The target is a thiamine pyrophosphate enzyme TPP-binding domain-containing protein from Actinomycetes.

Target sequence: MRYEDAFRALLDAHADAAVVATCGHISRDLFGFDDRGGNLYLVGSMGMAGPVALGVSIQLPSTTVIAIDGDGSAAMNLSGAASVAGSGNRILHVVLDNGQHGSTGGQRVSPSGDLAAVARGLGYRTVLDITTEDGLAGIAGIARFPAFARIRVAPRSGPIGPRVSLAPRELRDRFAAHLRSDGHEMRGEGR

Starting minibinder: MSRKEQIKAVLDQVIQFLKQQKKGGDDDDDDGEDIKDVVEVIVDLGVLKDDPELKKEVKKVVKKF

The two are predicted to dock like this:
Amino acid sequence: MRYEDAFRALLDAHADAAVVATCGHISRDLFGFDDRGGNLYLVGSMGMAGPVALGVSIQLPSTTVIAIDGDGSAAMNLSGAASVAGSGNRILHVVLDNGQHGSTGGQRVSPSGDLAAVARGLGYRTVLDITTEDGLAGIAGIARFPAFARIRVAPRSGPIGPRVSLAPRELRDRFAAHLRSDGHEMRGEGR
Amino acid sequence: MSRKEQIKAVLDQVIQFLKQQKKGGDDDDDDGEDIKDVVEVIVDLGVLKDDPELKKEVKKVVKKF
């Protein structure tokens, strides 16, 4: 399945989610696919999507927070994943796995990245291992958080998404303002 | 543990990870500034906007970075 298939499934199932996307191609692809005030595109540092999503979820416990990693960026910070898994917070941690070594420009760290098995061992309340488009339907059925979803995607066959045109400070300010205001106030406190 | 304590624990973990990495780009470049800005979004949401002393403490920890 394509990256766009995964993005569509995530955003359709969790339309009000705050989204934290890892740097590089994933952020550019999401930006080109469906840019929203609730999207935060990380720049520069890999392995930060989980910890940032955790911080957001602590401030907004009724909001679903989606962290989107590639297989390389997730492998760089397994201690961050352990913190997400142990939090009890409303986080969906997604890994878009293209199945290639060196997806971050170098050799994968051994042992291999069976990240769904690692997520189960870390204690995520729901773990999905999605290898087909039919499996994407499981994203809408997630009842227990924190959740982890490994989604197998095909390597890109088309152009990379456009460069994210907002500066990092602009992204921060937009994201914070969006989450403090419309549709993202604490859901238990009213809509 | 309070939300302030939880947020500080997350920021400490982020800072420790970045110290070990030294690979998020140059600390003086846009990449280093980007991470400081991302961490500050966590501070600016919700609870911490009304606690200027904790906000000041968290910014000092981030600045050392």
């Amino acid at each position: 399945m394509r990256y766009e298939d995964a993005f569509r499934a995530l955003l359709d199932a969790h339309a009000d989610a705050a989204v934290v996307a890892t740097c590089g191609h994933i952020s550019r692809d999401l930006f080109g696919f469906d840019d929203r005030g609730g999207n935060l595109y990380l720049v520069g540092s890999m392995g930060m999507a989980g910890p940032v999503a955790l911080g957001v979820s602590i401030q907004l416990p009724s909001t679903t927070v989606i962290a989107i990693d590639g297989d390389g960026s997730a492998a760089m910070n397994l201690s961050g994943a352990a913190s997400v898994a142990g939090s009890g917070n409303r986080i969906l941690h997604v890994v878009l796995d293209n199945g290639q070594h060196g997806s971050t420009g170098g050799q994968r760290v051994s042992p291999s990245g069976d990240l769904a098995a690692v997520a189960r061992g870390l204690g995520y309340r729901t773990v999905l291992d999605i290898t087909t488009e039919d499996g994407l339907a499981g994203i809408a059925g997630i009842a227990r958080f924190p959740a982890f979803a490994r989604i197998r995607v095909a390597p890109r066959s088309g152009p990379i998404g456009p460069r994210v045109s907002l500066a990092p400070r602009e992204l921060r300010d937009r994201f914070a303002a969006h989450l403090r205001s419309d549709g993202h106030e604490m859901r238990g406190e009213g809509r | 543990m309070s939300r302030k304590e939880q947020i500080k624990a997350v920021l400490d973990q982020v800072i420790q990870f970045l110290k070990q990495q030294k690979k998020g780009g140059d600390d003086d470049d846009d990449d280093g500034e980007d991470i400081k800005d991302v961490v500050e979004v966590i501070v600016d949401l919700g609870v911490l906007k009304d606690d200027p002393e904790l906000k000041k403490e968290v910014k000092k920890v981030v600045k050392k970075f």

Every structure and binding outcome here comes from prediction; none was measured.

What happens when the starting binder takes V14E/L45M?

Prediction: It ranks worse, and the start remains the parent. Binder V14 lies against target M48, while L45, in the loop after the second helix, nestles among target V56, Q59, A176 and L179. The variant cannot be placed reliably, so its contacts are unknown, but a charge beside methionine is a plausible cost.

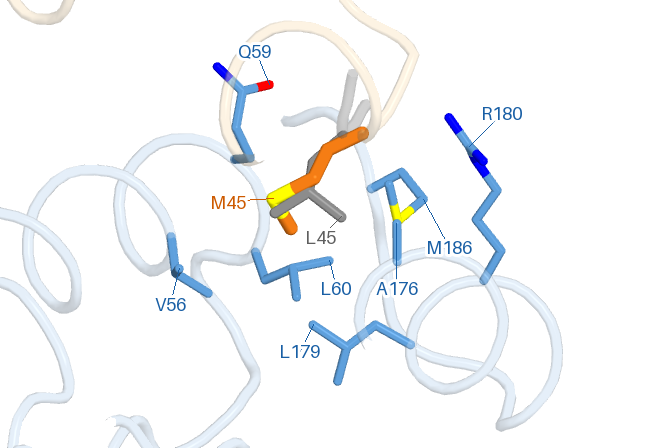
L45M near target V56, Q59, A176 and L179, with the old side chain gray, the new one orange and target residues blue. Here and below, any dashes link polar atoms that lie close in one sampled model; some don't hold up in repeat predictions, and the text doesn't count them.

How does I7L/V10A/Q13E fare on the first helix?

Prediction: Binding weakens, and the changes are dropped. In the parent, I7 meets target G55, I58 and Q59, V10 meets L54, and Q13 hydrogen-bonds to S83. The variant's placement is again uncertain, though alanine may leave too little nonpolar surface against L54.

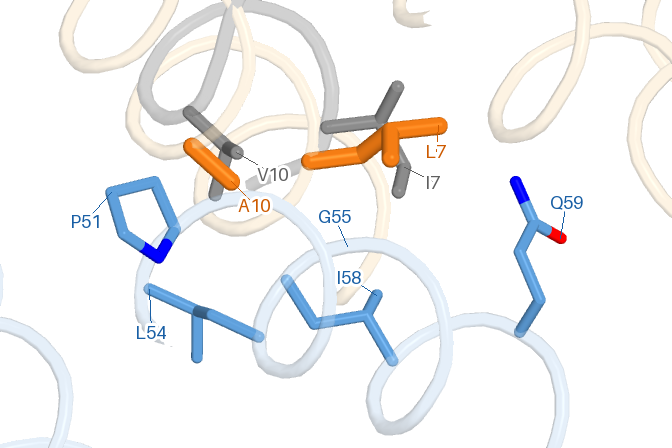
V10A and I7L beside target L54, G55, I58 and Q59.

What about V10Y/D31S?

Prediction: This design scores above the parent and replaces it. Where valine reached only target L54, the tyrosine ring spreads over P51, L54 and G55; glycine, lacking a side chain, probably leaves it room. On the second helix, S31 settles against target G44, which aspartate only grazed. The binder shifts, and its Q6 gains hydrogen bonds to target N89 and the S87 backbone, while Q13 trades its S83 bond for contact with P51.

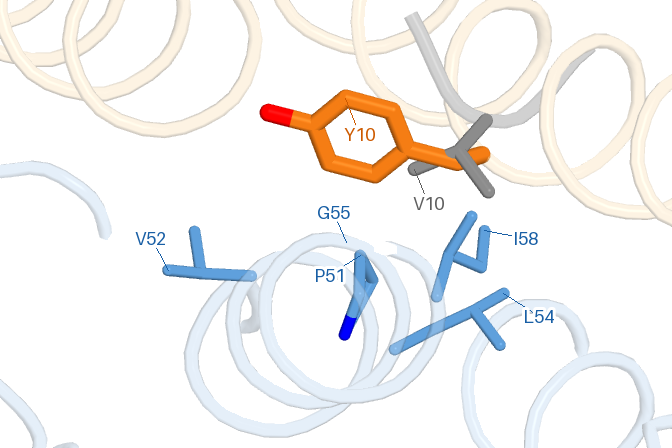
V10Y with target P51, L54 and G55.

Where does I7G/E40R leave us?

Prediction: The effect is negative, so the parent stays. Binder E40 forms salt bridges with target R169 and R172, whereas arginine puts a like charge near R172. Glycine at 7 gives up most contact with target I58 and tends to destabilize helices. Either change could be responsible.

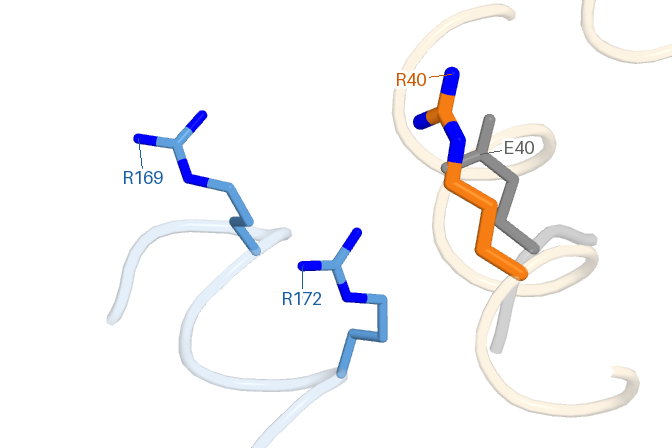
E40R near target R169 and R172.

What does I7L/D27E/D34F do?

Prediction: Binding is improved, giving a new parent. Binder D34 touched only target V43, but phenylalanine reaches L40, L42, V43 and P168, a nonpolar patch better suited to a ring than a carboxylate. That is the likeliest source of the gain, since L7 merely brushes target I58 and loop position 27 makes no lasting contact either way. Binder S31 also gains a hydrogen bond to the target's G44 backbone, while E40 loses its R172 salt bridge.

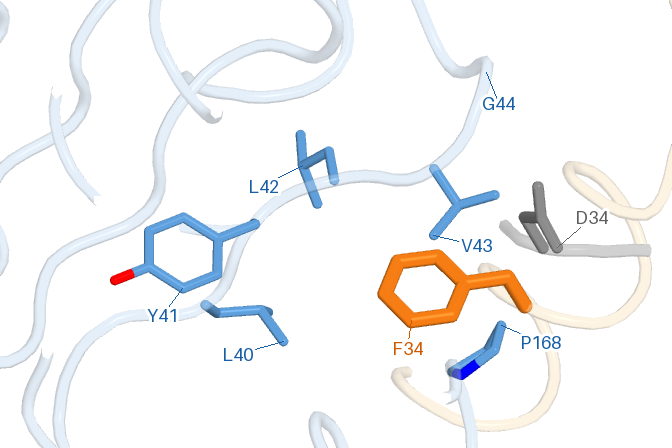
D34F among target L40, L42, V43 and P168.

How does V14A/L48I compare?

Prediction: It ranks far worse and is discarded. Position 14 hardly reaches target M48 as valine or alanine. Binder L48, however, rests against target Q59 and shares a backbone hydrogen bond with it, and isoleucine keeps only a faint touch. Branching near the backbone may disturb this loop. The binder also shifts, and its Q13 loses hydrogen bonds to target N77 and S79 while regaining S83.

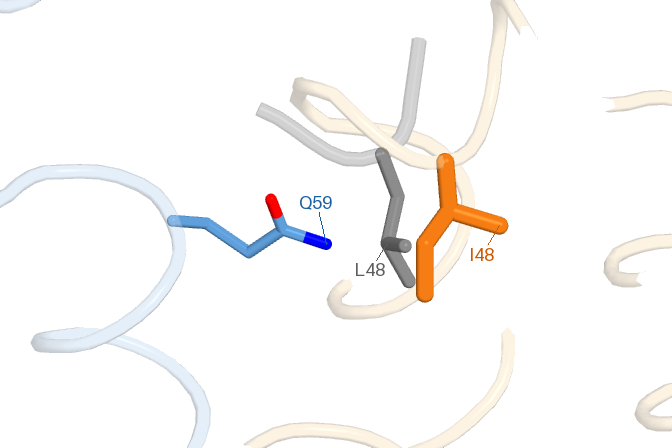
L48I beside target Q59.

What follows from G32S/V47L?

Prediction: The pair strengthens binding and is carried forward. The contacts do not explain why: position 32 stays off the target, 47 keeps its backbone hydrogen bond to target Q59, and binder S31 loses its bond to G44. Replacing glycine might steady the second helix.

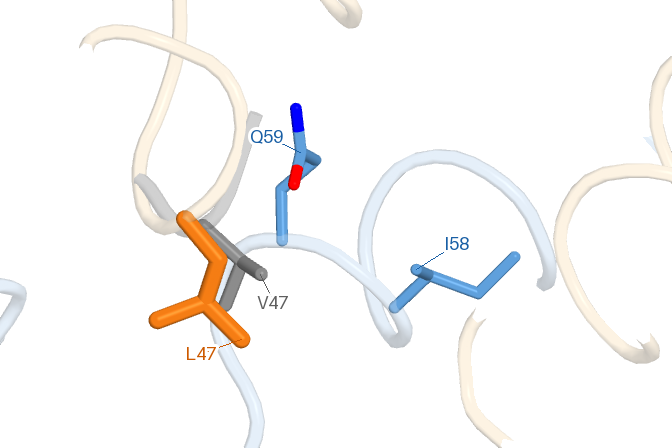
V47L near target I58 and Q59.

What do we get from Y10L/F34W/L45E?

Prediction: The variant scores below the parent, which stands. Tryptophan extends position 34 to target L171 and R172 and hydrogen-bonds to the Y41 backbone. But leucine at 10 retains only target P51, and glutamate at 45 abandons Q59, L60 and L179. Those losses of nonpolar packing may outweigh whatever the larger ring adds.

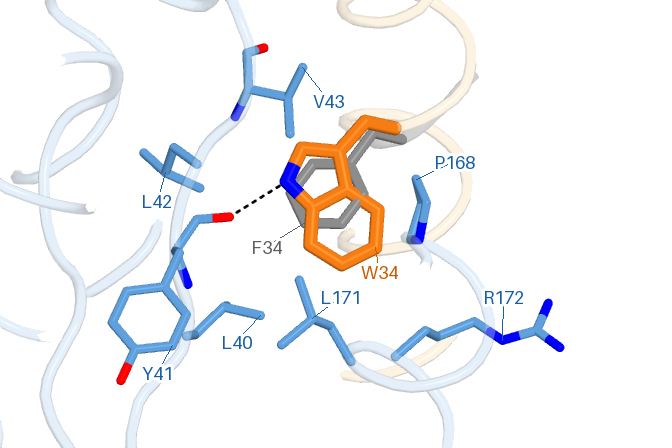
F34W with target L40, Y41, L171 and R172.

And S31H/V38I?

Prediction: Binding is essentially unchanged, so neither change is kept this round. Histidine adds contact with target V43 and a hydrogen bond to the G44 backbone. Isoleucine at 38 reaches target R172 as well as L40, but binder F34 loses L40. Added contacts need not bring a net gain.

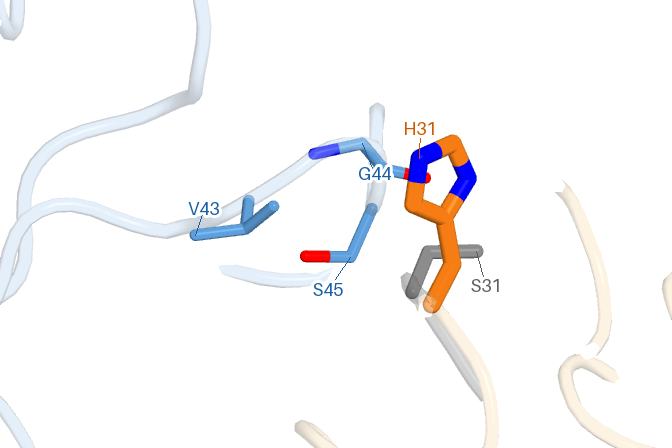
S31H beside target V43, G44 and S45.

What is the effect of Q6F/Y10T?

Prediction: It is strongly negative, and the parent is retained. No dependable bound arrangement emerges. Phenylalanine cannot make Q6's side-chain hydrogen bonds to target S87 and N89, and threonine is probably too small to span P51, L54 and G55 as tyrosine does.

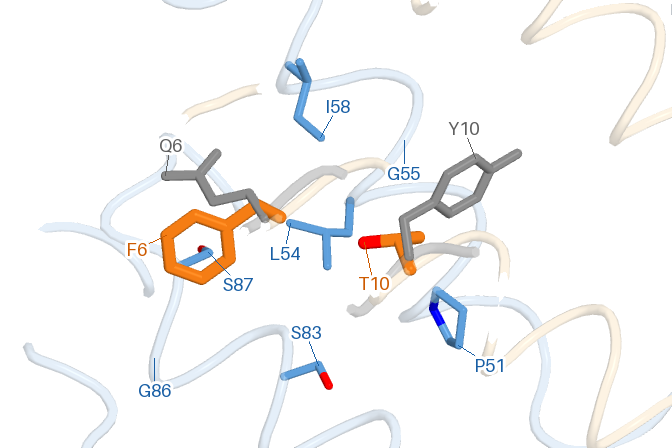
Q6F and Y10T near target P51, L54, G55 and S87.

How does Q16A/V38I/V43I turn out?

Prediction: It ranks better and becomes the parent. I38 again reaches target L40 and R172, and this time binder F34 keeps L40 and adds L171, while S31 recovers its G44 bond. Position 16 loses a slight touch with target S79, and 43 still only skims Q59. Since V38I brought no gain alongside S31H, it cannot take sole credit; alanine's preference for helices may contribute.

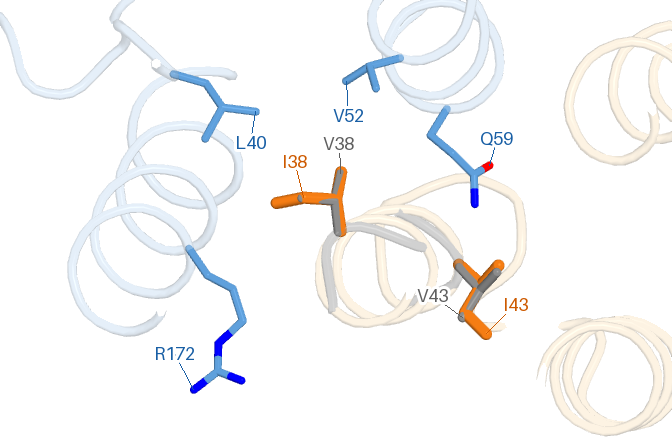
V38I and V43I with target L40, Q59 and R172.

What should we expect of L18H/D26N/I35L?

Prediction: The design ranks about level with the parent and is not adopted. Leucine at 35 holds target M48 but loses S45, H18 just brushes M48, and loop position 26 remains without steady contact. Binder Q13 swaps its bonds to target N77 and S79 for one to S83, so that swap alone seems unlikely to explain the drop with V14A/L48I.

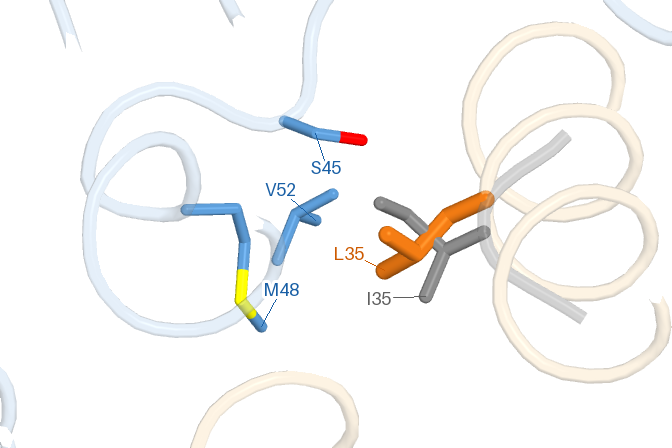
I35L near target S45 and M48.

What comes of D37N/V41Y/L45N?

Prediction: Binding is sharply reduced, and the parent holds. Neutral N37 still touches target R172 but forfeits the salt bridge. Tyrosine at 41 meets the same R172 and A176 as valine. N45 hydrogen-bonds to target R180, apparently a poor trade for leucine's contacts with Q59 and L179 and its backbone bond to Q59.

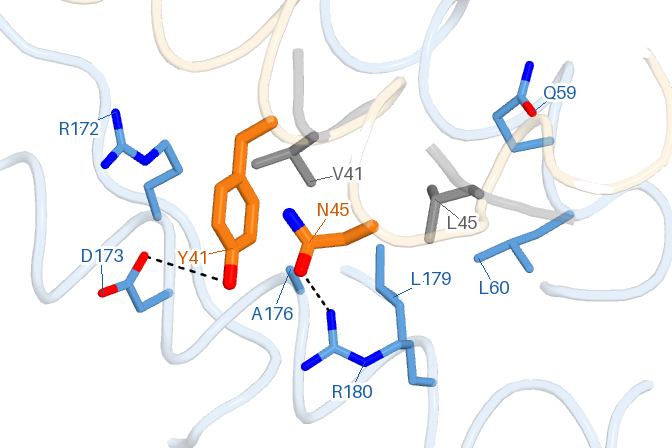
V41Y and L45N near target Q59, R172, A176, L179 and R180.

Where does Y10V/V14I land?

Prediction: It scores far below the parent and is set aside. Valine at 10 keeps target L54 and G55 but loses P51, while I14 makes firmer contact with M48. Binder S31 and L45 also lose hydrogen bonds to target G44 and Q59, though L47 gains one to Q59. Every round that replaces Y10 has ranked worse, suggesting that the ring matters, although none changes it alone.

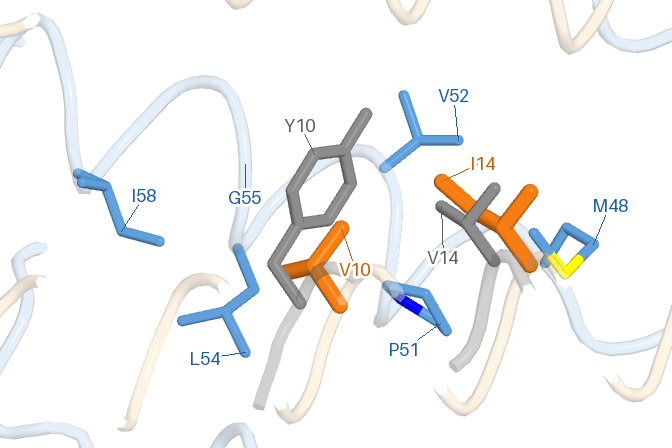
Y10V and V14I with target M48, P51, L54 and G55.

What about L7Y/I42F/L45Y?

Prediction: These changes weaken binding greatly and are rejected. Y7 gains contact with target I58. F42 still covers G55 and V56 and leans on Q59, but loses its backbone bond there. Y45 leaves Q59 and L179 for A176 and R180, hydrogen-bonding to the latter. The bulky rings may keep the binder's backbone from approaching target Q59.

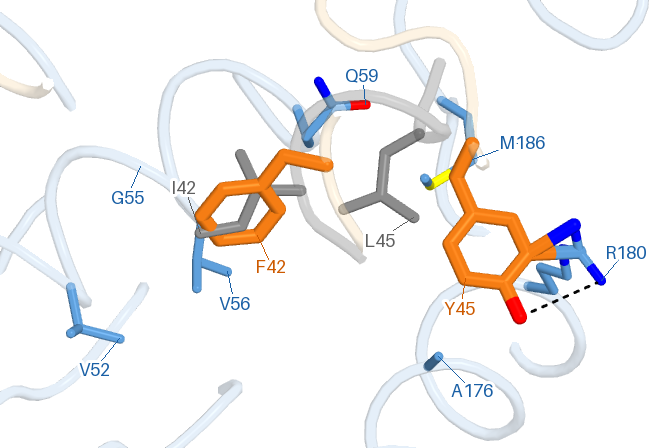
L45Y and I42F near target V56, Q59, A176 and R180.

How does F17V/F34W/L47T perform?

Prediction: It ranks much worse, leaving the parent in place. V17 keeps target M48 but loses S45. Tryptophan at 34 gains Y41 while losing V43 and L171, and T47 moves from the fringe of I58, Q59 and P61 to G188. Binder Q6 also loses its bonds to target S87 and N89, so the cost may be spread across both helices.

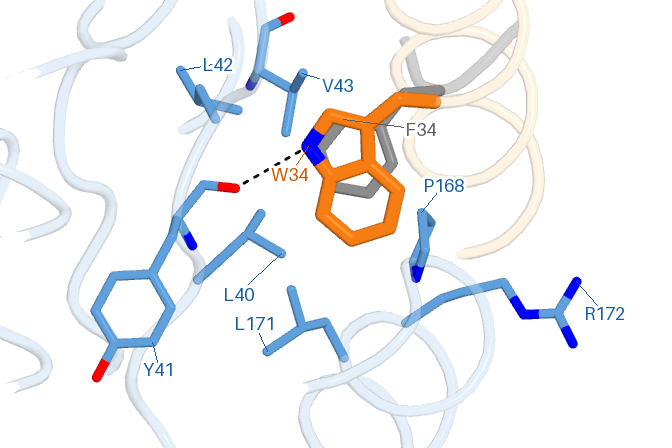
F34W among target L40, Y41, L42 and P168.

The best design overall comes from the Q16A/V38I/V43I round and also carries I7L/V10Y/D27E/D31S/G32S/D34F/V47L. It ranks far better than the start, with a confidently predicted interface.

Final sequence: MSRKEQLKAYLDQVIAFLKQQKKGGDEDDDSSEFIKDIVEVIIDLGLLKDDPELKKEVKKVVKKF

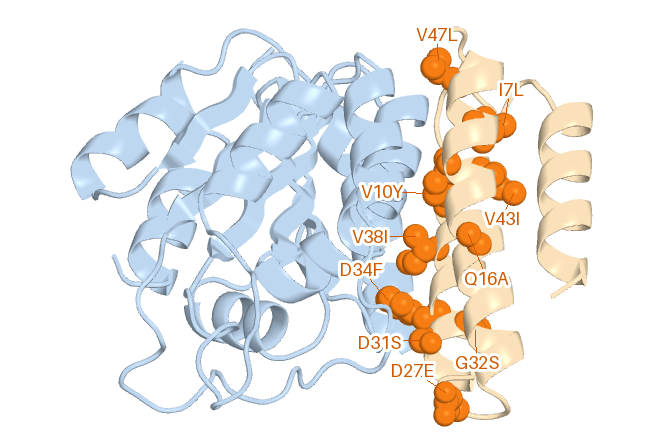
The final complex, target pale blue and binder pale orange, with side chains that differ from the start as orange spheres.

So what does this target want? With changes tested only in groups, the predictions favor an aromatic ring on each binder helix: Y10 over target P51, L54 and G55, and F34 in the patch of L40, L42, V43, P168 and L171. Polar support comes from binder Q6 at target S87 and N89, Q13 at N77 and S79, and S31 at G44. Binder F17 and I35 cover target M48, while acidic D37 and aliphatic I38 and V41 surround R172. At target Q59, the favored residues are I42, L45 and L48, which combine nonpolar packing with backbone hydrogen bonds.

The predictions argue against smaller residues at binder position 10, losing the amide at 6, and putting positive charge or removing negative charge near target R172. Extra bulk at 42 and isoleucine at 48 also appear only in poorer designs, as do tryptophan at 34 and every replacement tried for L45.